User: An alanine on a helix of FliS, a flagellar secretion chaperone from Bacillota, has the loops of a nanobody gathered around it. How does this interface fit together?

The target is: MAANNPYAQYQQNAILNAKPEQLVTLLYNGAVKYTKQADMALEKKDLQAAHNAMVQVQDIITYLQATLNMDYEVSEQLDSLYEYVYNQLLQANLKKDPAILAQVLKIIEELRDTWTEALTKQAGGVQAGVGEADGGTNAG

The starting binder is: QVQLVESGGGLVQAEGSLRLSCLVSGDVFNILSEGWYRQAPGKQREFVARILGDGTEHYADSVRGRFTISKDNSKKTLYLQMGSLQPEDTAVYYCRLIYNRSYWGQGTQVTVSS

The predicted pose of the binder on its target:
């Protein structure tokens, strides 16, 4: 089933041995990166580059949304948040509106920071066995 | 353009069964996720079941063991086999496909009478 992952072919070196939590970290970092690139492109009035960058963010958000483990209650809240982020990117792109894009960036940065903090608390030694025993699903 | 058309809804008595179908048309490839949601009157739309591109299935707790999701790629059709239906399963059922964004069908009504 690796052929159905849209990132498998061009991200192969980064994800061949990546654990599920490392993949989520890579995706959040990419989403932040491309959102910042879209903001810079809007400042330069390079509308094609802004469009391309916003679409890259939407692709990442769509993948995160599609692969949520719905066994967790928080995943329905994350599904709704990812849908909101996708739609705000659509509006930012249609209007070329940097204010909407700035709001999107803030949301994505908070998601990344929250995820990173959760991983750091697990890696702090108290949680060494617990995360692995629960199957390692993306709850984000 | 991608279109999703649900069918198979209807009126059924409690403890009965229905099979929903969702025909996917349009140029799609490498589908990430296909699934079913439902919305009862006055309630928010809720997750029912999905199948990922790698075949992994996921079910809401309220339907686990009673509903089965499946797909037939040659017919471009997603199915939901619903068994042991109860009145609280009454809702409009929506097919959802995630390919390059989320796409939704128009829904099919399922009504379960006591």
């Amino acid at each position: 089933m690796a052929a159905n992952n849209p990132y498998a072919q061009y991200q192969q070196n980064a994800i061949l041995n990546a654990k599920p939590e490392q993949l989520v970290t890579l995706l959040y970092n990419g989403a932040v990166k491309y959102t910042k690139q879209a903001d810079m492109a809007l400042e330069k009035k390079d509308l094609q580059a802004a469009h391309n960058a916003m679409v890259q963010v939407q692709d990442i958000i769509t993948y995160l949304q599609a692969t949520l483990n719905m066994d967790y209650e928080v995943s329905e809240q994350l599904d709704s948040l990812y849908e909101y982020v996708y739609n705000q990117l659509l509006q930012a792109n249609l209007k070329k509106d940097p204010a909407i894009l700035a709001q999107v960036l803030k949301i994505i940065e908070e998601l990344r920071d929250t995820w990173t903090e959760a991983l750091t608390k697990q890696a702090g030694g108290v949680q060494a066995g617990v995360g692995e025993a629960d199957g390692g699903t993306n709850a984000g | 353009q991608v279109q999703l058309v649900e069918s198979g809804g209807g009126l059924v008595q409690a403890e009965g069964s229905l099979r929903l179908s969702c025909l996917v048309s349009g140029d799609v490839f490498n589908i990430l996720s296909e699934g079913w949601y439902r919305q009862a009157p006055g309630k928010q739309r809720e997750f029912v079941a999905r199948i990922l591109g790698d075949g992994t299935e996921h079910y809401a707790d309220s339907v686990r063991g009673r509903f089965t999701i499946s797909k037939d790629n040659s017919k471009k059709t997603l199915y939901l086999q619903m068994g042991s239906l109860q009145p609280e399963d009454t809702a409009v059922y929506y097919c959802r496909l995630i390919y390059n964004r989320s796409y939704w069908g128009q829904g099919t009504q399922v009504t379960v009478s006591s």

Model: That alanine is target A66, numbering each chain sequentially rather than by an antibody scheme. The complexes are computed models, and every binding outcome is a prediction drawn from them, not a measurement.

Binder L32 and S33 in CDR1 and I98 in CDR3 rest against A66, while R50 in CDR2 hydrogen-bonds to its backbone. Binder F47, R50 and H58 meet M70 in a target loop. Binder R64 forms a salt bridge with target D71, and binder R96 pairs with target D79 and E83.

User: What does the binder mutation Y99F do?

Model: Y99F ranks higher than the start and becomes the best design so far, the base for the next step. This CDR3 residue only grazes target T62, with or without its hydroxyl, so the contacts do not explain the gain.

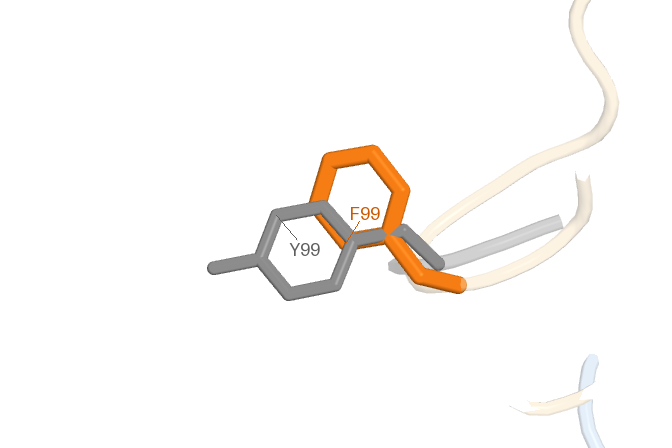
Y99F is shown with the old side chain gray and the new one orange; target residues, blue in close-ups, are too distant to appear here. In every panel, a dashed line is a polar contact in that particular model; the description keeps to bonds found in a majority of the models.

User: And I98A, next door?

Model: It ranks far lower than the best design so far. Binder I98 sits against target A66, and with alanine there the binder has no reliable placement. The larger hydrophobic side chain probably fills space beside the helix that a methyl group cannot.

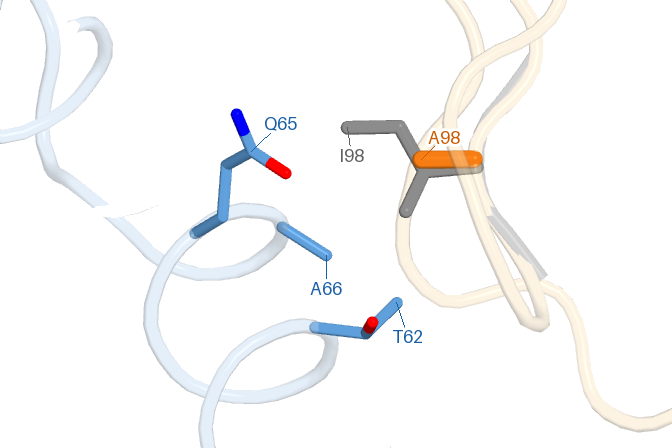
I98A is overlaid on the earlier design's pose, beside target T62, Q65 and A66.

User: How does S33L fare in CDR1?

Model: S33L ranks far lower. The serine lies directly against target A66, and the leucine variant yields no dependable pose. A plausible reading is that the gap is too narrow for leucine.

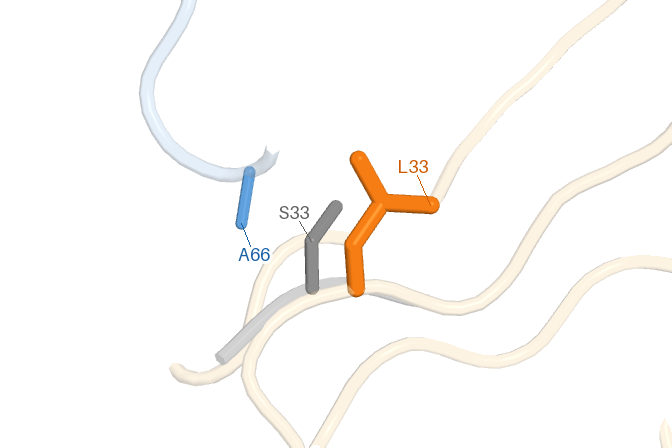
S33L is shown next to target A66.

User: What about N100G in CDR3?

Model: That step ranks much lower too. Binder N100 has backbone hydrogen bonding with target T62 and Y86, whereas the glycine variant cannot be placed with confidence. Glycine can make backbone bonds, but its flexibility may loosen the loop that presents them.

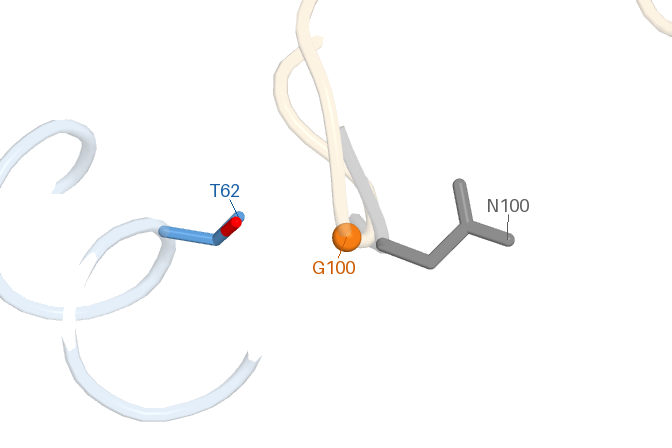
N100G is laid onto the earlier pose, near target T62.

User: Back at binder position 33, what happens with S33G?

Model: The design ranks far lower. Glycine removes the side chain that meets target A66, and the binding arrangement becomes uncertain. Together with the leucine result, this suggests a need for something close to serine's size.

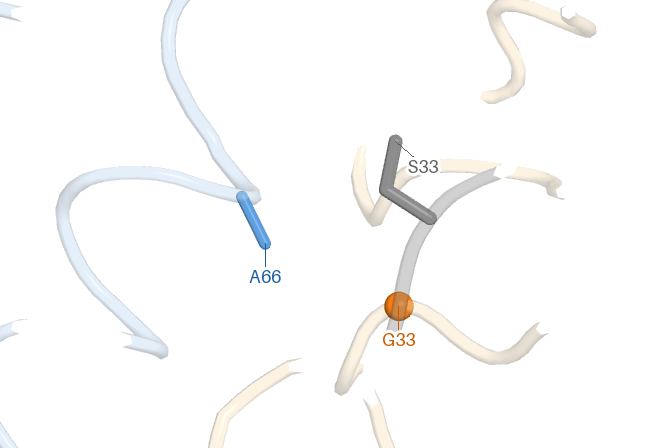
S33G appears beside target A66.

User: And R50Y in CDR2?

Model: R50Y ranks far below the best design so far. Binder R50 hydrogen-bonds to the backbone of target A66 and L68, and no trustworthy pose emerges with tyrosine. Arginine's long, flexible side chain can donate to several carbonyls at once, which a rigid ring with one hydroxyl probably cannot match.

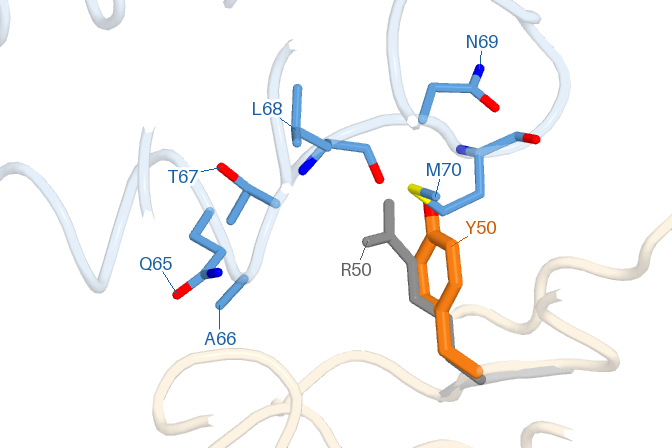
R50Y is superimposed on the earlier pose, along target Q65 through M70.

User: What does H58Y do in the same loop?

Model: H58Y ranks higher and joins Y99F in the best design so far. The histidine only brushes target L68 and M70, while tyrosine lies against N69, M70 and D71. Its larger ring seems to cover this target loop better. Elsewhere, binder S33 gains a hydrogen bond to the target A66 backbone, binder Y37 regains one to target D79, and binder F47 meets target E76.

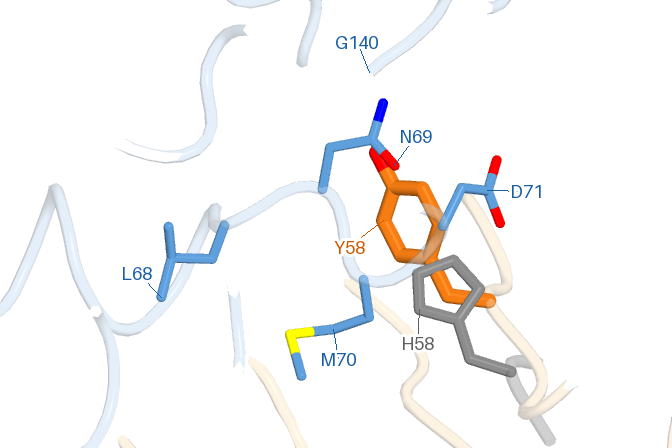
H58Y is shown with target L68, N69, M70 and D71.

User: Suppose S33G/R50Q/S102T are made together?

Model: The combination ranks far lower, with no convincing placement. Beforehand, binder S33 bonds to the backbone of target A66, binder R50 to that of Q65, A66 and L68, and binder S102 in CDR3 skims target Q65 and E83. Glutamine is shorter than arginine and uncharged, and S33G already hurts an earlier design, but this step cannot apportion the loss.

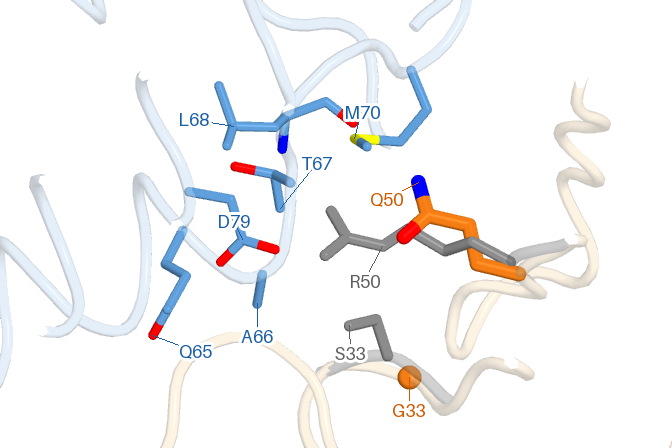
R50Q and S33G are laid onto the earlier pose, with target Q65 through L68, M70 and D79.

User: How about L32I/D54S/I98P?

Model: This set also ranks far lower. Binder L32 rests on target Y63 and A66, binder I98 rests on A66, and binder D54 in CDR2 has no lasting contact. The variant's pose is unresolved. Proline might distort CDR3, or isoleucine's branching might fit the helix poorly, but none of these mutations is tested alone.

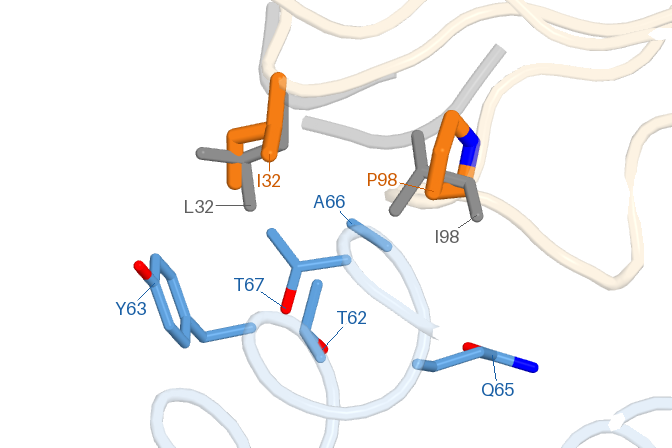
L32I and I98P are overlaid on the earlier pose, near target T62, Y63, Q65, A66 and T67.

User: What comes of S102L?

Model: It ranks far lower. Where serine hardly reaches target Q65 and E83, leucine presses against E83, and binder W104 gains a hydrogen bond to that glutamate. However, binder S33 loses its bond to the target A66 backbone, and binder L52 leaves target T67. Those losses may outweigh the gains in this setting.

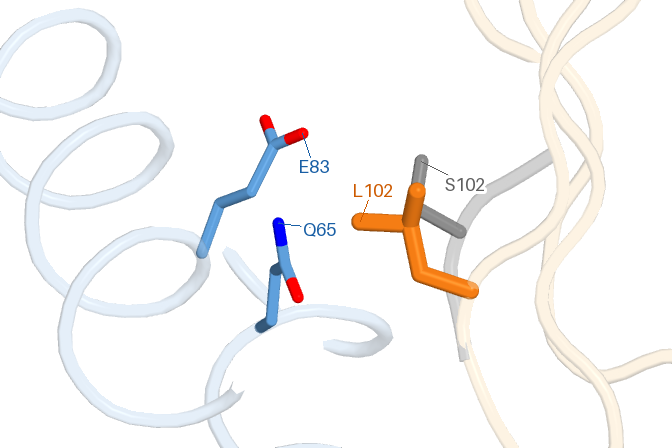
S102L is shown with target Q65 and E83.

User: And its CDR3 neighbor, with R101Y?

Model: R101Y ranks much lower. The arginine lies against target Y86 and hydrogen-bonds to target N87. Tyrosine makes only glancing contact with target T62, and the binder shifts position. Arginine's reach and polar tip may help hold this part of the loop in place.

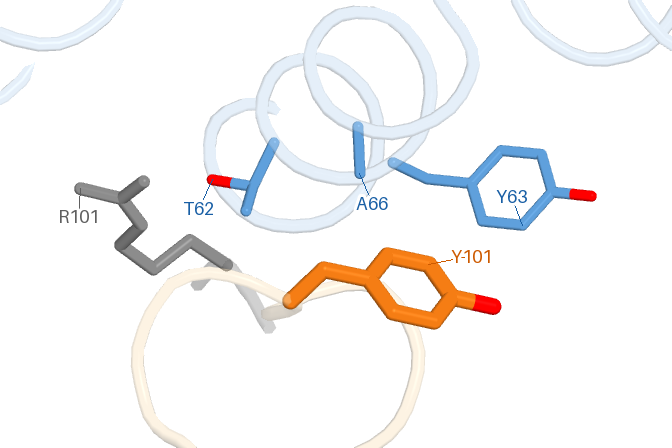
R101Y is shown with the old binder laid onto the new pose, near target T62, Y63 and A66.

User: What does F99N do?

Model: The result ranks far below the best design so far. Phenylalanine and asparagine both scarcely reach target T62, so the contacts leave the drop unexplained.

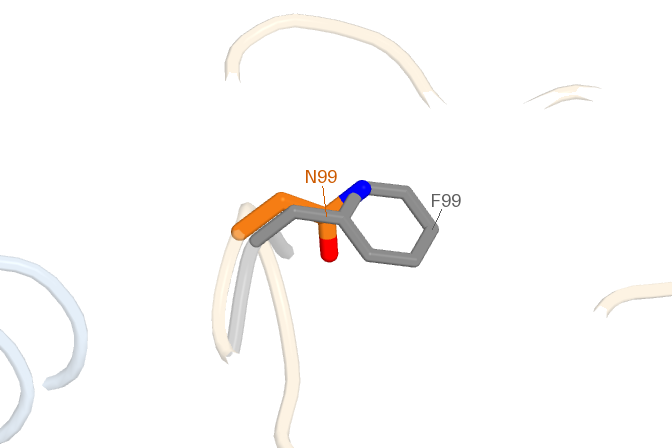
F99N is shown with no target residue near enough to draw.

User: And F99L at the same position?

Model: F99L ranks lower, though by less than F99N. Contact with target T62 remains marginal. In this version of CDR3, phenylalanine's hydrophobic ring may support the loop's own shape, with leucine a partial substitute.

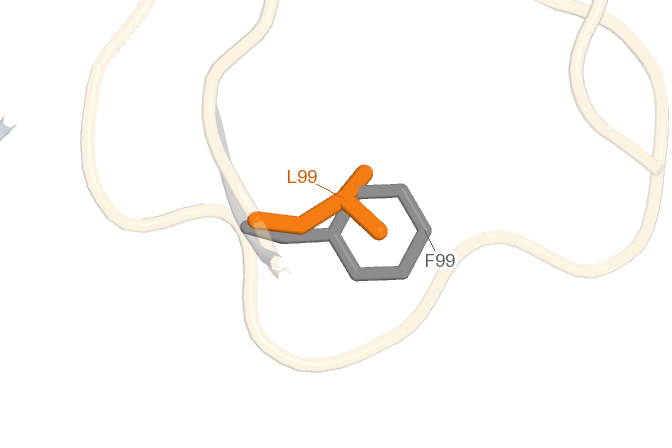
F99L is shown without target residues, as none lies close enough.

User: How does S33T compare?

Model: It ranks lower. Threonine keeps both the packing against target A66 and the hydrogen bond to its backbone, but binder L52 loses contact with target T67. The extra methyl group may nudge the neighboring loop, consistent with a closely fitted space at binder position 33.

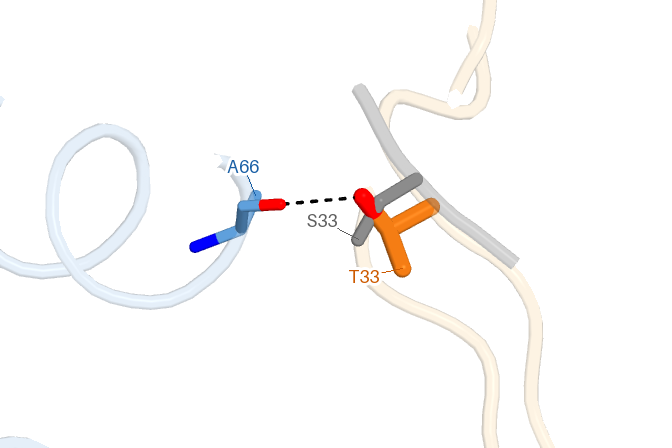
S33T is drawn alongside target A66.

User: What happens with G53A/F99N/S102L?

Model: Together they rank higher, and all three enter the best design so far. Binder A53 in CDR2, like the glycine, makes no steady target contact. Binder N99 forms a backbone hydrogen bond with target T62, which phenylalanine only grazes. Binder L102 replaces serine's faint contacts with packing against target Q65, E83 and Y86, plus a backbone hydrogen bond with Y86.

Elsewhere, binder R50 gains a salt bridge to target D79, binder I98 meets target T62, and binder N100 gains a backbone hydrogen bond with target Q58. The binder gives up S33's bond to A66, L52's contact with T67 and R101's packing against Y86.

F99N and S102L each rank far lower alone, so their effects depend on context. CDR3 may settle differently when they are combined, though the share due to G53A is unknown.

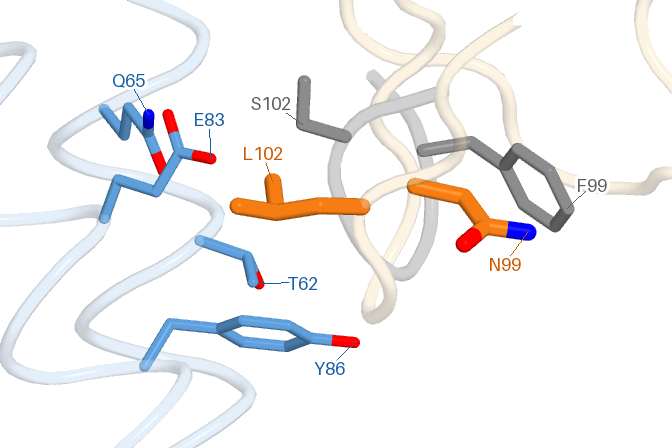
S102L and F99N are shown with target T62, Q65, E83 and Y86.

User: From there, what does R101L do?

Model: R101L ranks far lower. The arginine now only skirts target Q58, T62 and Y86, while leucine settles against Y86 and binder L52 regains target T67. These added contacts do not account for the decline. Losing a positive charge near an acidic target surface is one possibility, which would fit R101Y as well.

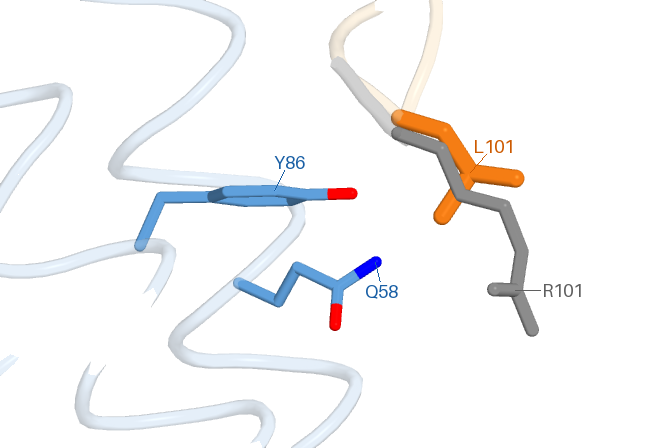
R101L appears with target Q58 and Y86.

User: And Y58E on the binder?

Model: That mutation ranks far lower. Tyrosine covers target N69, M70 and D71, whereas glutamate keeps only the M70 packing and puts a negative charge near D71, where repulsion is likely. The salt bridges from binder R50 to target D79 and binder R96 to target E83 also disappear, as does binder N100's backbone bond with target Q58.

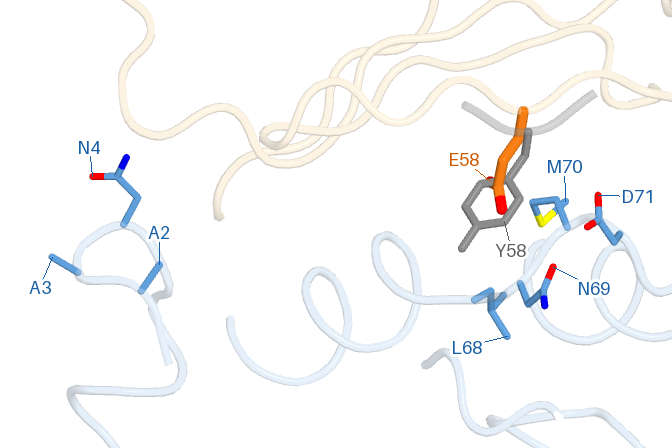
Y58E is shown with target residues including L68, N69, M70 and D71.

User: Which design is best overall?

Model: The one carrying G53A/H58Y/Y99N/S102L relative to the start. It ranks far higher than the starting binder in predicted binding, and its interface is modeled with confidence.

Its sequence is: QVQLVESGGGLVQAEGSLRLSCLVSGDVFNILSEGWYRQAPGKQREFVARILADGTEYYADSVRGRFTISKDNSKKTLYLQMGSLQPEDTAVYYCRLINNRLYWGQGTQVTVSS

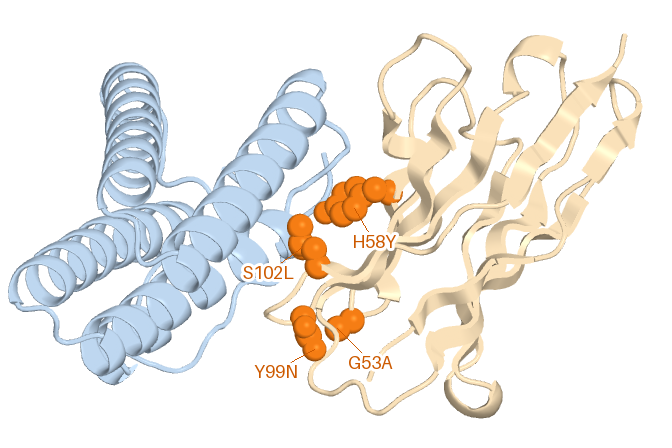
The whole final complex shows the target in pale blue and the binder in pale orange, with side chains that differ from the start as orange spheres.

User: So what does this target want from a binder?

Model: The predictions favor a close fit around target A66, with a small serine at binder position 33, hydrophobic bulk at I98 and probably L32, and an arginine at 50 to reach the target backbone. Against the target loop from N69 to D71, they favor tyrosine at binder position 58.

The acidic target residues D71, D79 and E83 are met by binder R64, R50 and R96, with hydrogen bonds from binder Y37 and W104, although only R50 among these is tested by mutation. In CDR3, the predictions favor keeping N100 and R101. They favor N99 and L102, facing target T62 and Y86, only as a set with A53; without that set, phenylalanine at 99 and serine at 102 rank higher.

On the binder, they argue against enlarging or removing the side chain at 33, shrinking 98, putting glycine at 100, replacing the arginine at 50 or 101, and placing a negative charge beside target D71.